Scientist: A glutamine on a helix of YhbY, a bacterial RNA-binding protein involved in ribosome assembly, meets two loops of this nanobody.

The target is: MDMNTKQIKHLKSLGHKLNPIVTVGQHGMKESINNELEIALDYHQLVKLKVSVGDRDARDALVQQIVETHKVLLVQRVGNIALLYRKNKNKPSVFEVSV

The starting binder is: EVQLVESGGGVVQPGGSLRLSCAASGFISPDTVLYWYRQAAGIERELIASILFDTYTYYVDSVKGRFTISRDNSENTMYLQMNSLRAEDTGLYYCAKSERLRLGDIVSFRRVKKVWGQGTLVTVSS

Co-folded model of the target and the binder:
């Protein structure tokens, strides 16, 4: 899943309009939060996650853990927000352009 | 450069338990992500558990409820308690730590660079 610069810019543009739909707070990555994130990734493929924990180092570490554990692409990270992408083969591509 | 050494592997009967240890040669900050991976013959290493601080844990579905990851920051040691072991749990078990990254400087990534231990063998057989 190596993406070119144009694809990454496209994902960022799509993500700009999204609201965060999963929040990870100081209660951590409990099973319910991990399941919520998995469901969101499978359904939406492009998901905005809010990370409301600690300082920047803690937030960066948690995002790193999420990328590895959920096998996602980190598209963009701004402040407390991480934009995550994972293709679902059973869903239309997010890159399809209306004609 | 911090080195990681696993111990506690061995031969155990199905239904048995083992406790693996991962000792670090130096200090590991609580905000460093630690992982347990396993590798069965002919298969790529798979992530089975991870921990950040003492609280942000992840388990792959096949080990949930049976395995528990923990860390002792005062001893620079991570553990994996493995209960209700099955034949399919047989493999080489590795601990790993992530390298720290400033995510604001990274456009995108799928994998975090890691430092790996050499592995400890777990064999579950009757």
């Amino acid at each position: 899943m190596d993406m070119n610069t144009k694809q990454i810019k496209h994902l960022k543009s799509l993500g700009h309009k999204l609201n965060p739909i999963v929040t990870v707070g100081q209660h951590g990555m409990k099973e319910s939060i991990n399941n919520e994130l998995e469901i969101a990734l499978d359904y939406h493929q492009l998901v905005k996650l809010k990370v409301s924990v600690g300082d920047r180092d803690a937030r960066d570490a948690l995002v790193q853990q999420i990328v590895e554990t959920h096998k996602v692409l980190l598209v963009q990270r701004v402040g407390n927000i991480a934009l995550l992408y994972r293709k679902n083969k059973n869903k239309p591509s997010v890159f399809e352009v209306s004609v | 450069e911090v080195q990681l050494v696993e111990s506690g592997g061995g031969v155990v009967q199905p239904g048995g338990s083992l406790r693996l240890s991962c000792a670090a040669s130096g200090f590991i900050s609580p905000d460093t992500v630690l992982y347990w991976y396993r590798q069965a013959a002919g298969i790529e290493r798979e992530l089975i558990a991870s921990i950040l601080f003492d609280t942000y844990t992840y388990y792959v579905d096949s080990v949930k409820g049976r395995f528990t990851i923990s860390r002792d920051n005062s001893e620079n040691t991570m553990y994996l308690q493995m209960n209700s072991l099955r034949a399919e749990d047989t493999g080489l078990y590795y601990c790993a730590k992530s390298e720290r990254l400033r995510l604001g400087d990274i456009v995108s990534f799928r994998r975090v660079k890691k430092v790996w231990g050499q592995g400890t063998l777990v064999t579950v057989s009757s």

Colleague: That is target Gln65, numbering sequentially along each chain rather than by an antibody scheme. However plausible, all structures and binding effects here are computed, not measured. Each design modifies the template, the best binder so far.

Scientist: In CDR2, binder Tyr56 touches target Gly28 and Leu62, and Tyr58 touches target Thr69. Could Y56L with Y58Q give a tighter hold?

Colleague: No, the predicted hold is looser. Gln58 adds hydrogen bonds to target Met29 and Asn34, but Leu56 loses target Leu62. The new bonds may not repay the lost aromatic packing.

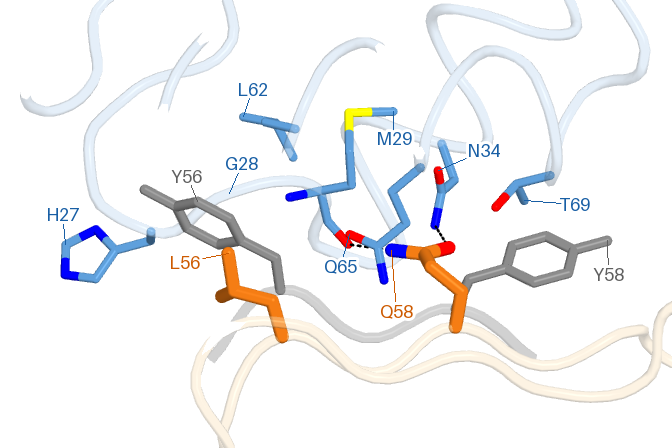
Y56L and Y58Q near target Gly28, Asn34 and Thr69, with old side chains gray, new ones orange and target residues blue. Each close-up shows one of several predicted models, with close polar atoms joined by dashes; a bond that most other predictions lack is treated as absent in the text.

Scientist: In CDR3, binder Leu103 contacts target Asp60, Val63, Gln64 and Leu74, while Gly104 grazes target Arg56. Does L103I with G104P weaken the interaction?

Colleague: No, the modelled interaction tightens, making this the template. Ile103's backbone hydrogen-bonds to target Arg56 and Asp60. Branched isoleucine and rigid proline may together steady the loop.

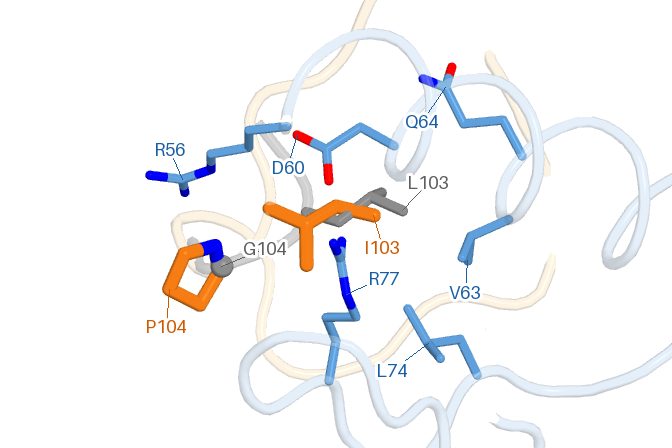
L103I and G104P near target Arg56, Asp60 and Val63.

Scientist: Binder Thr55 shares a backbone hydrogen bond with target Met29, and Arg102 rests against target Arg56. Would binding be better or worse after T55A and R102Y?

Colleague: Worse, by prediction. Neither replacement keeps a steady contact, which may outweigh any relief from removing one of two neighbouring positive charges.

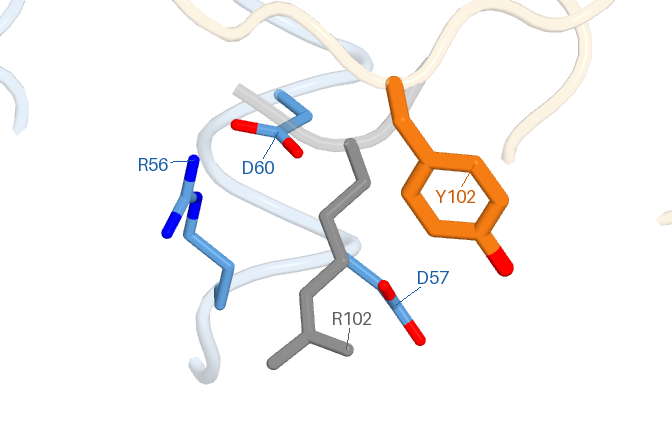
R102Y near target Arg56, Asp57 and Asp60.

Scientist: Binder Leu52 lies against target Ala61 and Leu62, and Ser108 against target Ile8 and Val75. Should I expect L52V with S108V to boost binding?

Colleague: No, expect a decline. Val108 adds target Leu73, but Val52 hardly reaches the helix, suggesting that leucine's length matters there.

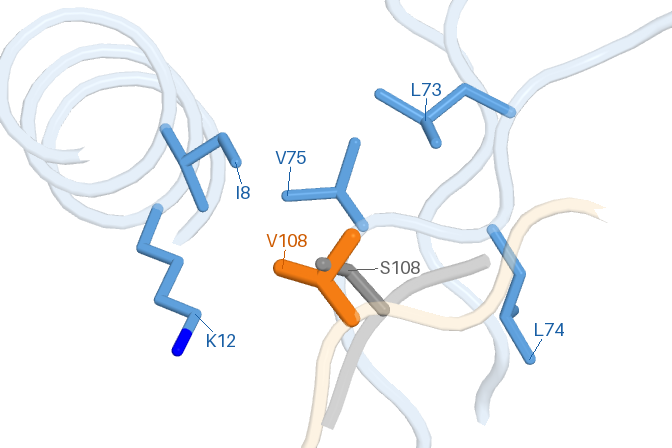
S108V near target Ile8, Leu73 and Val75.

Scientist: Binder Tyr56 now nestles among target Val24, Gly28, Met29, Val53 and Leu62, while Tyr58 still meets target Thr69. Could Y56G with Y58W tighten the hold?

Colleague: Yes, a tighter hold is predicted, and this becomes the template. Gly56 keeps the backbone hydrogen bond to target Gln65, and Trp58 spans target Asn34 and Thr69. The broader ring may fit better beside a smaller neighbour, though neither mutation is isolated.

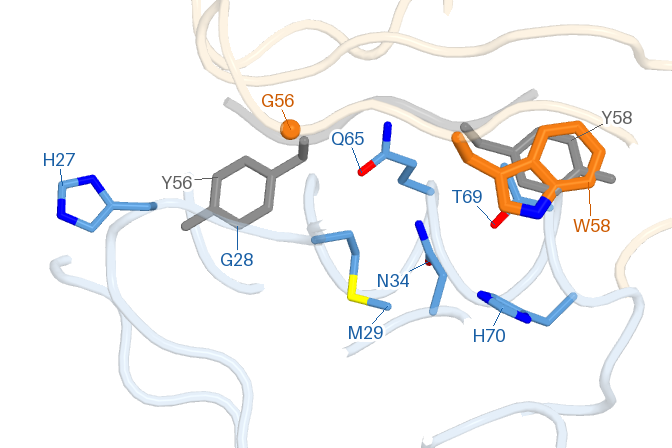
Y56G and Y58W near target Asn34, Gln65 and Thr69.

Scientist: Binder Gly56 offers only that backbone bond, and Lys113 brushes target Gln64. Does G56L with K113S weaken the interaction?

Colleague: Yes, the computed interaction is far weaker. Leu56 touches target His27 and Gly28, but binder Thr55 loses its hydrogen bond to that histidine, and Ser113 has no steady partner. Bulk at 56 may displace CDR2.

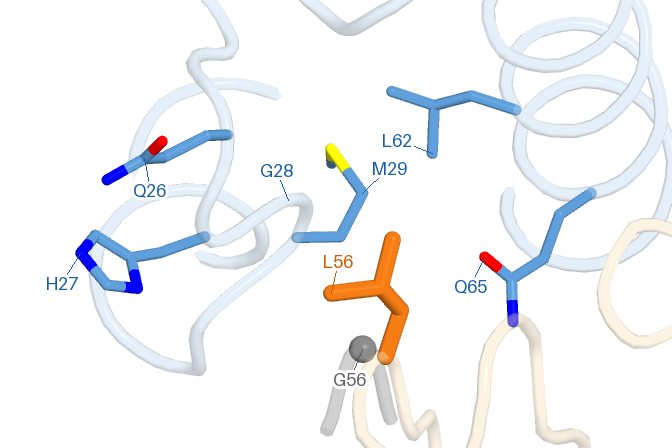
G56L near target His27, Gly28 and Gln65.

Scientist: Beside that glycine, binder Thr57's backbone hydrogen-bonds to target Met29 and Asn34. Would binding be better or worse with G56Y and T57G?

Colleague: Worse, the predictions suggest. Tyr56 reaches target Gln26, His27, Gly28 and Leu62, but Gly57 loses both bonds. A flexible glycine at 57 may loosen that backbone pairing.

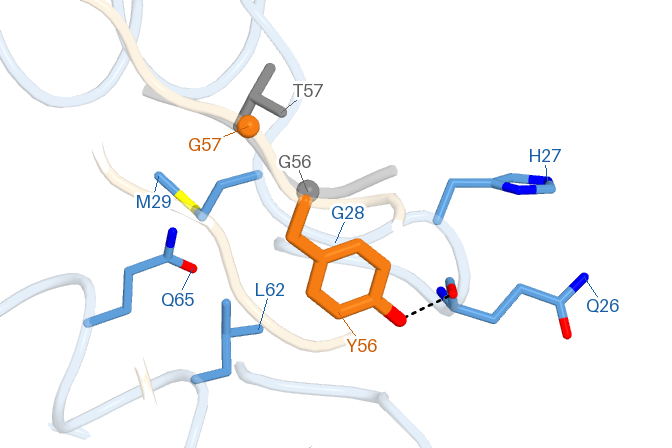
G56Y and T57G near target Gln26, Met29 and Leu62.

Scientist: Binder Phe53 touches target Gly28 and Ala58, and Val107 pairs backbones with target Leu74. Should I expect a boost from F53L with V107I?

Colleague: No, expect little change, so the template stays. Leu53 has no lasting contact and Ile107 only skims target Leu74. The contacts don't explain why this costs so little.

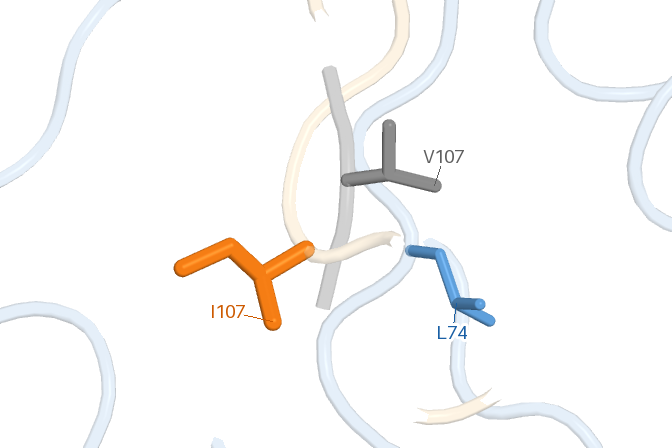
V107I beside target Leu74.

Scientist: In CDR1, binder Asp31 touches target Ala58 near the like-charged Asp55, while CDR2's Trp58 covers target Asn34 and Thr69. Could D31S with W58Y strengthen the hold?

Colleague: No, the modelled hold is far looser. Ser31 makes only glancing contacts, and binder Tyr58 and Thr57 are both without target Asn34. The smaller ring may be responsible.

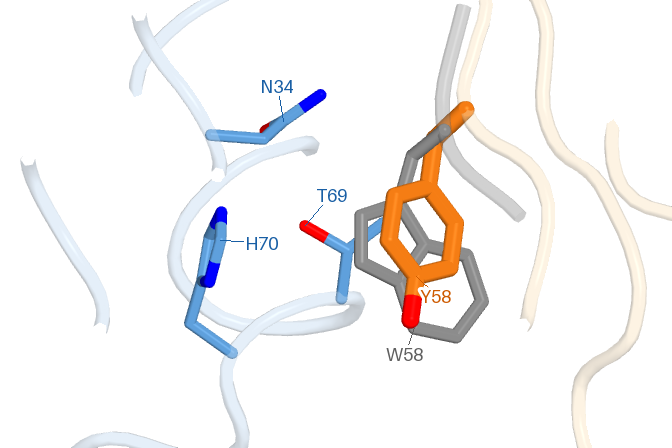
W58Y near target Asn34, Thr69 and His70.

Scientist: Binder Gly56 bonds to target Gln65, and Ile103 sits against target Asp60, Val63 and Gln64. Does G56M with I103V weaken the interaction?

Colleague: Yes, it is predicted to weaken. Met56 gains target Gly28 and Leu62, but Val103 disengages, and binder Thr55 and Thr57 each lose a hydrogen bond. Crowding at 56 and shorter reach at 103 could both contribute.

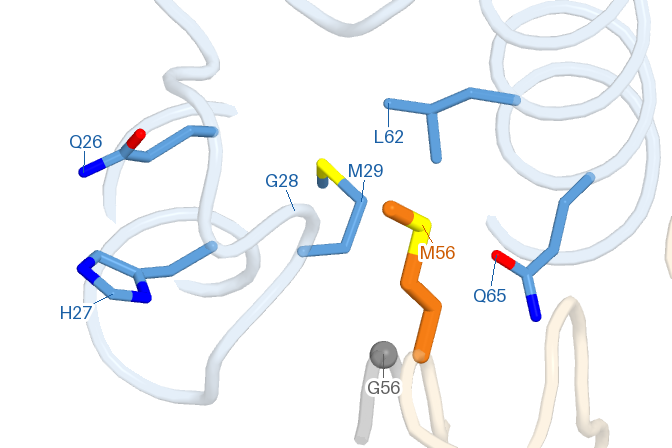
G56M near target Gly28, Leu62 and Gln65.

Scientist: Binder Trp58 spans target Asn34 and Thr69, and Ile106 touches target Ile8. Would W58N with I106Y bind better or worse?

Colleague: Much worse, as modelled. Tyr106 retains target Ile8 and Asn58 hydrogen-bonds to target Asn34, but binder Thr57 loses both backbone bonds. A small amide probably cannot support CDR2 as tryptophan does.

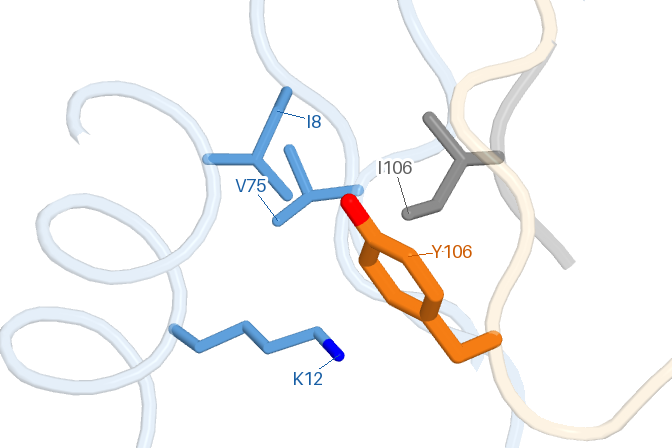
I106Y near target Ile8, Lys12 and Val75, with the old binder laid onto the new pose.

Scientist: Binder Asp31 still faces target Asp55, and CDR3's Val112 touches target Gln64 and Glu68. Should I expect D31K with V112L to boost binding?

Colleague: Yes, a boost is predicted, and this becomes the template. Lys31 forms a salt bridge with target Asp55, while Leu112 meets target Gln64 and Val67. Turning repulsion into attraction probably helps, as may the new hydrophobic contact.

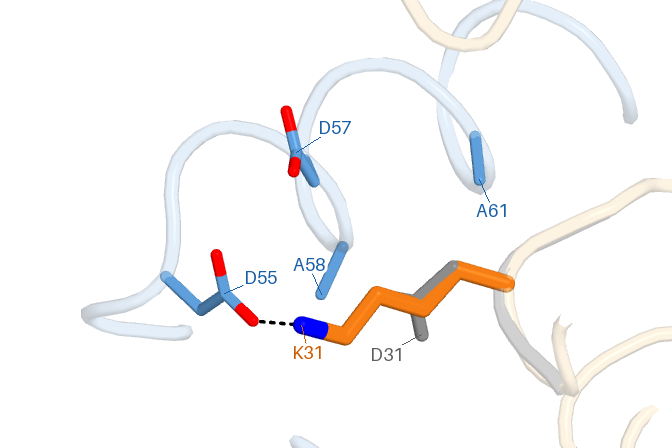
D31K near target Asp55 and Asp57.

Scientist: Binder Tyr35 and Lys114 both touch target Glu68, the lysine forming a salt bridge. Could Y35W with K114G give a tighter hold?

Colleague: No, the computed hold is much looser. Trp35 still touches the glutamate, but the salt bridge disappears, as does binder Tyr37's hydrogen bond to it. Leaving that charge without these partners is probably costly.

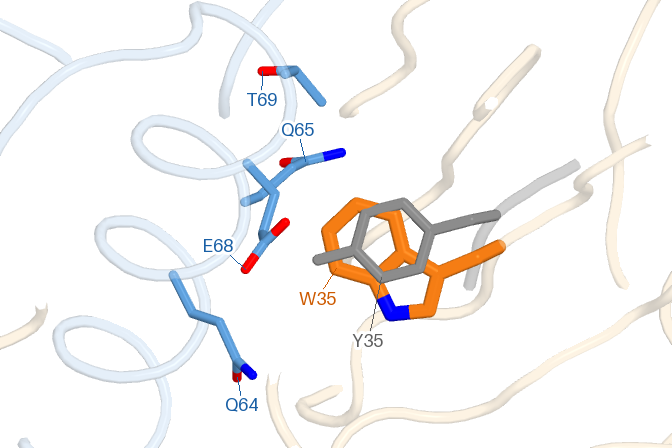
Y35W near target Gln65 and Glu68.

Scientist: Binder Ser98 grazes target Gln64, and Lys114 has that salt bridge. Does S98M with K114N weaken the interaction?

Colleague: Yes, weakening is predicted. Met98 settles against target Ala61 and Gln64, but Asn114 loses target Glu68, again suggesting that the positive charge matters.

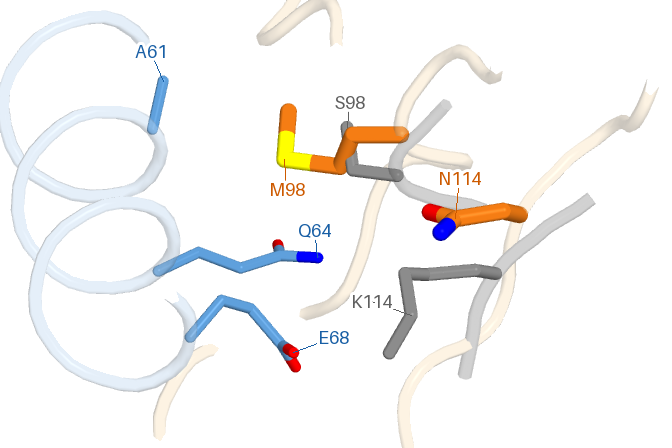
S98M and K114N near target Ala61, Gln64 and Glu68.

Scientist: Binder Ser98 and Leu101 only brush the target helix carrying Gln64. Would binding be better or worse after S98P and L101T?

Colleague: Neither, it is predicted to be similar, and the template stays. Pro98 rests on target Gln64, while Thr101 scarcely meets target Asp60. The original side chains probably contribute little.

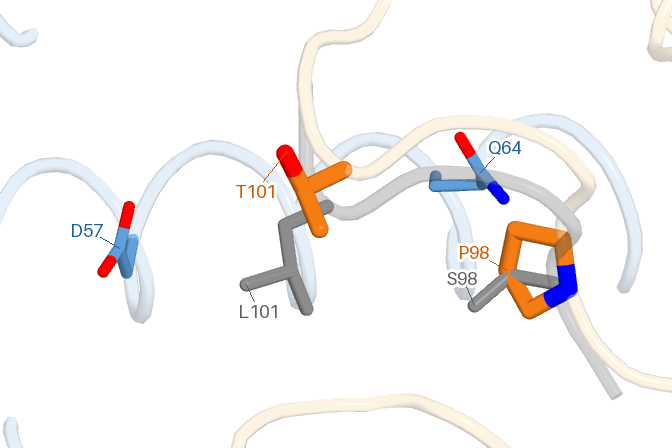
L101T and S98P near target Asp57 and Gln64.

Scientist: Binder Ile51 lightly touches target Gln65, which also bonds to binder Gly56's backbone. Should I expect a boost from I51V with G56A?

Colleague: No, expect no real change. Val51 remains peripheral, and Ala56 keeps the bond while touching target Gly28 and Met29. A methyl group seems small enough to fit, but neither mutation carries forward.

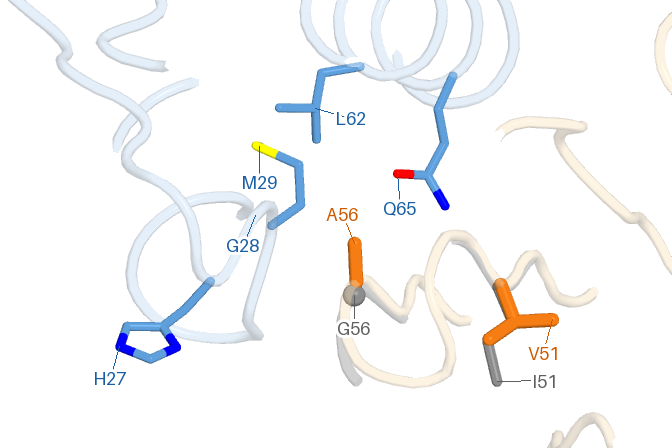
G56A and I51V near target Gly28, Met29 and Gln65.

Scientist: Which design is best overall?

Colleague: The one carrying D31K, Y56G, Y58W, L103I, G104P and V112L. It is predicted to bind far better than the start, with a confidently modelled interface.

Its sequence is: EVQLVESGGGVVQPGGSLRLSCAASGFISPKTVLYWYRQAAGIERELIASILFDTGTWYVDSVKGRFTISRDNSENTMYLQMNSLRAEDTGLYYCAKSERLRIPDIVSFRRLKKVWGQGTLVTVSS

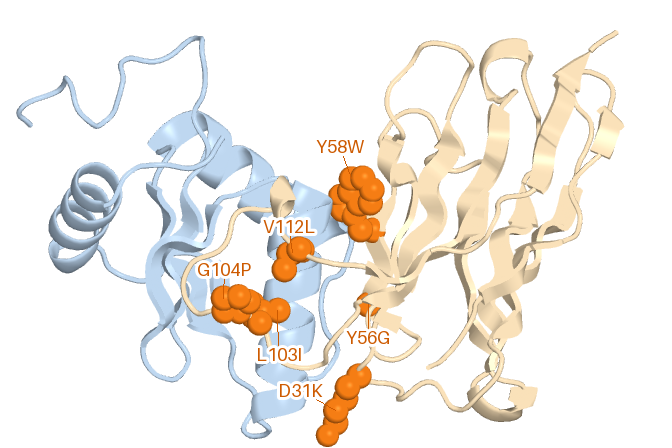
The whole final complex, with the target pale blue, the binder pale orange and side chains that differ from the start as orange spheres.

Scientist: So what does this target want from a binder?

Colleague: The mutations come in pairs, so individual roles are inferred. The predictions favor positive side chains at binder positions 31 and 114, facing target Asp55 and Glu68. Along the target helix, they favor hydrophobic residues with enough reach, as in binder Leu52, Ile103 and Leu112, with Pro104 perhaps stiffening CDR3.

In CDR2, they favor glycine or alanine at 56, bonding through its backbone to target Gln65, together with tryptophan at 58 across target Asn34 and Thr69. Between them, binder Thr57 supplies backbone bonds to target Met29 and Asn34. They disfavor bulk at 56 beside that tryptophan, shrinking 52, 58 or 103, and removing the charge at 114, even when new contacts appear elsewhere.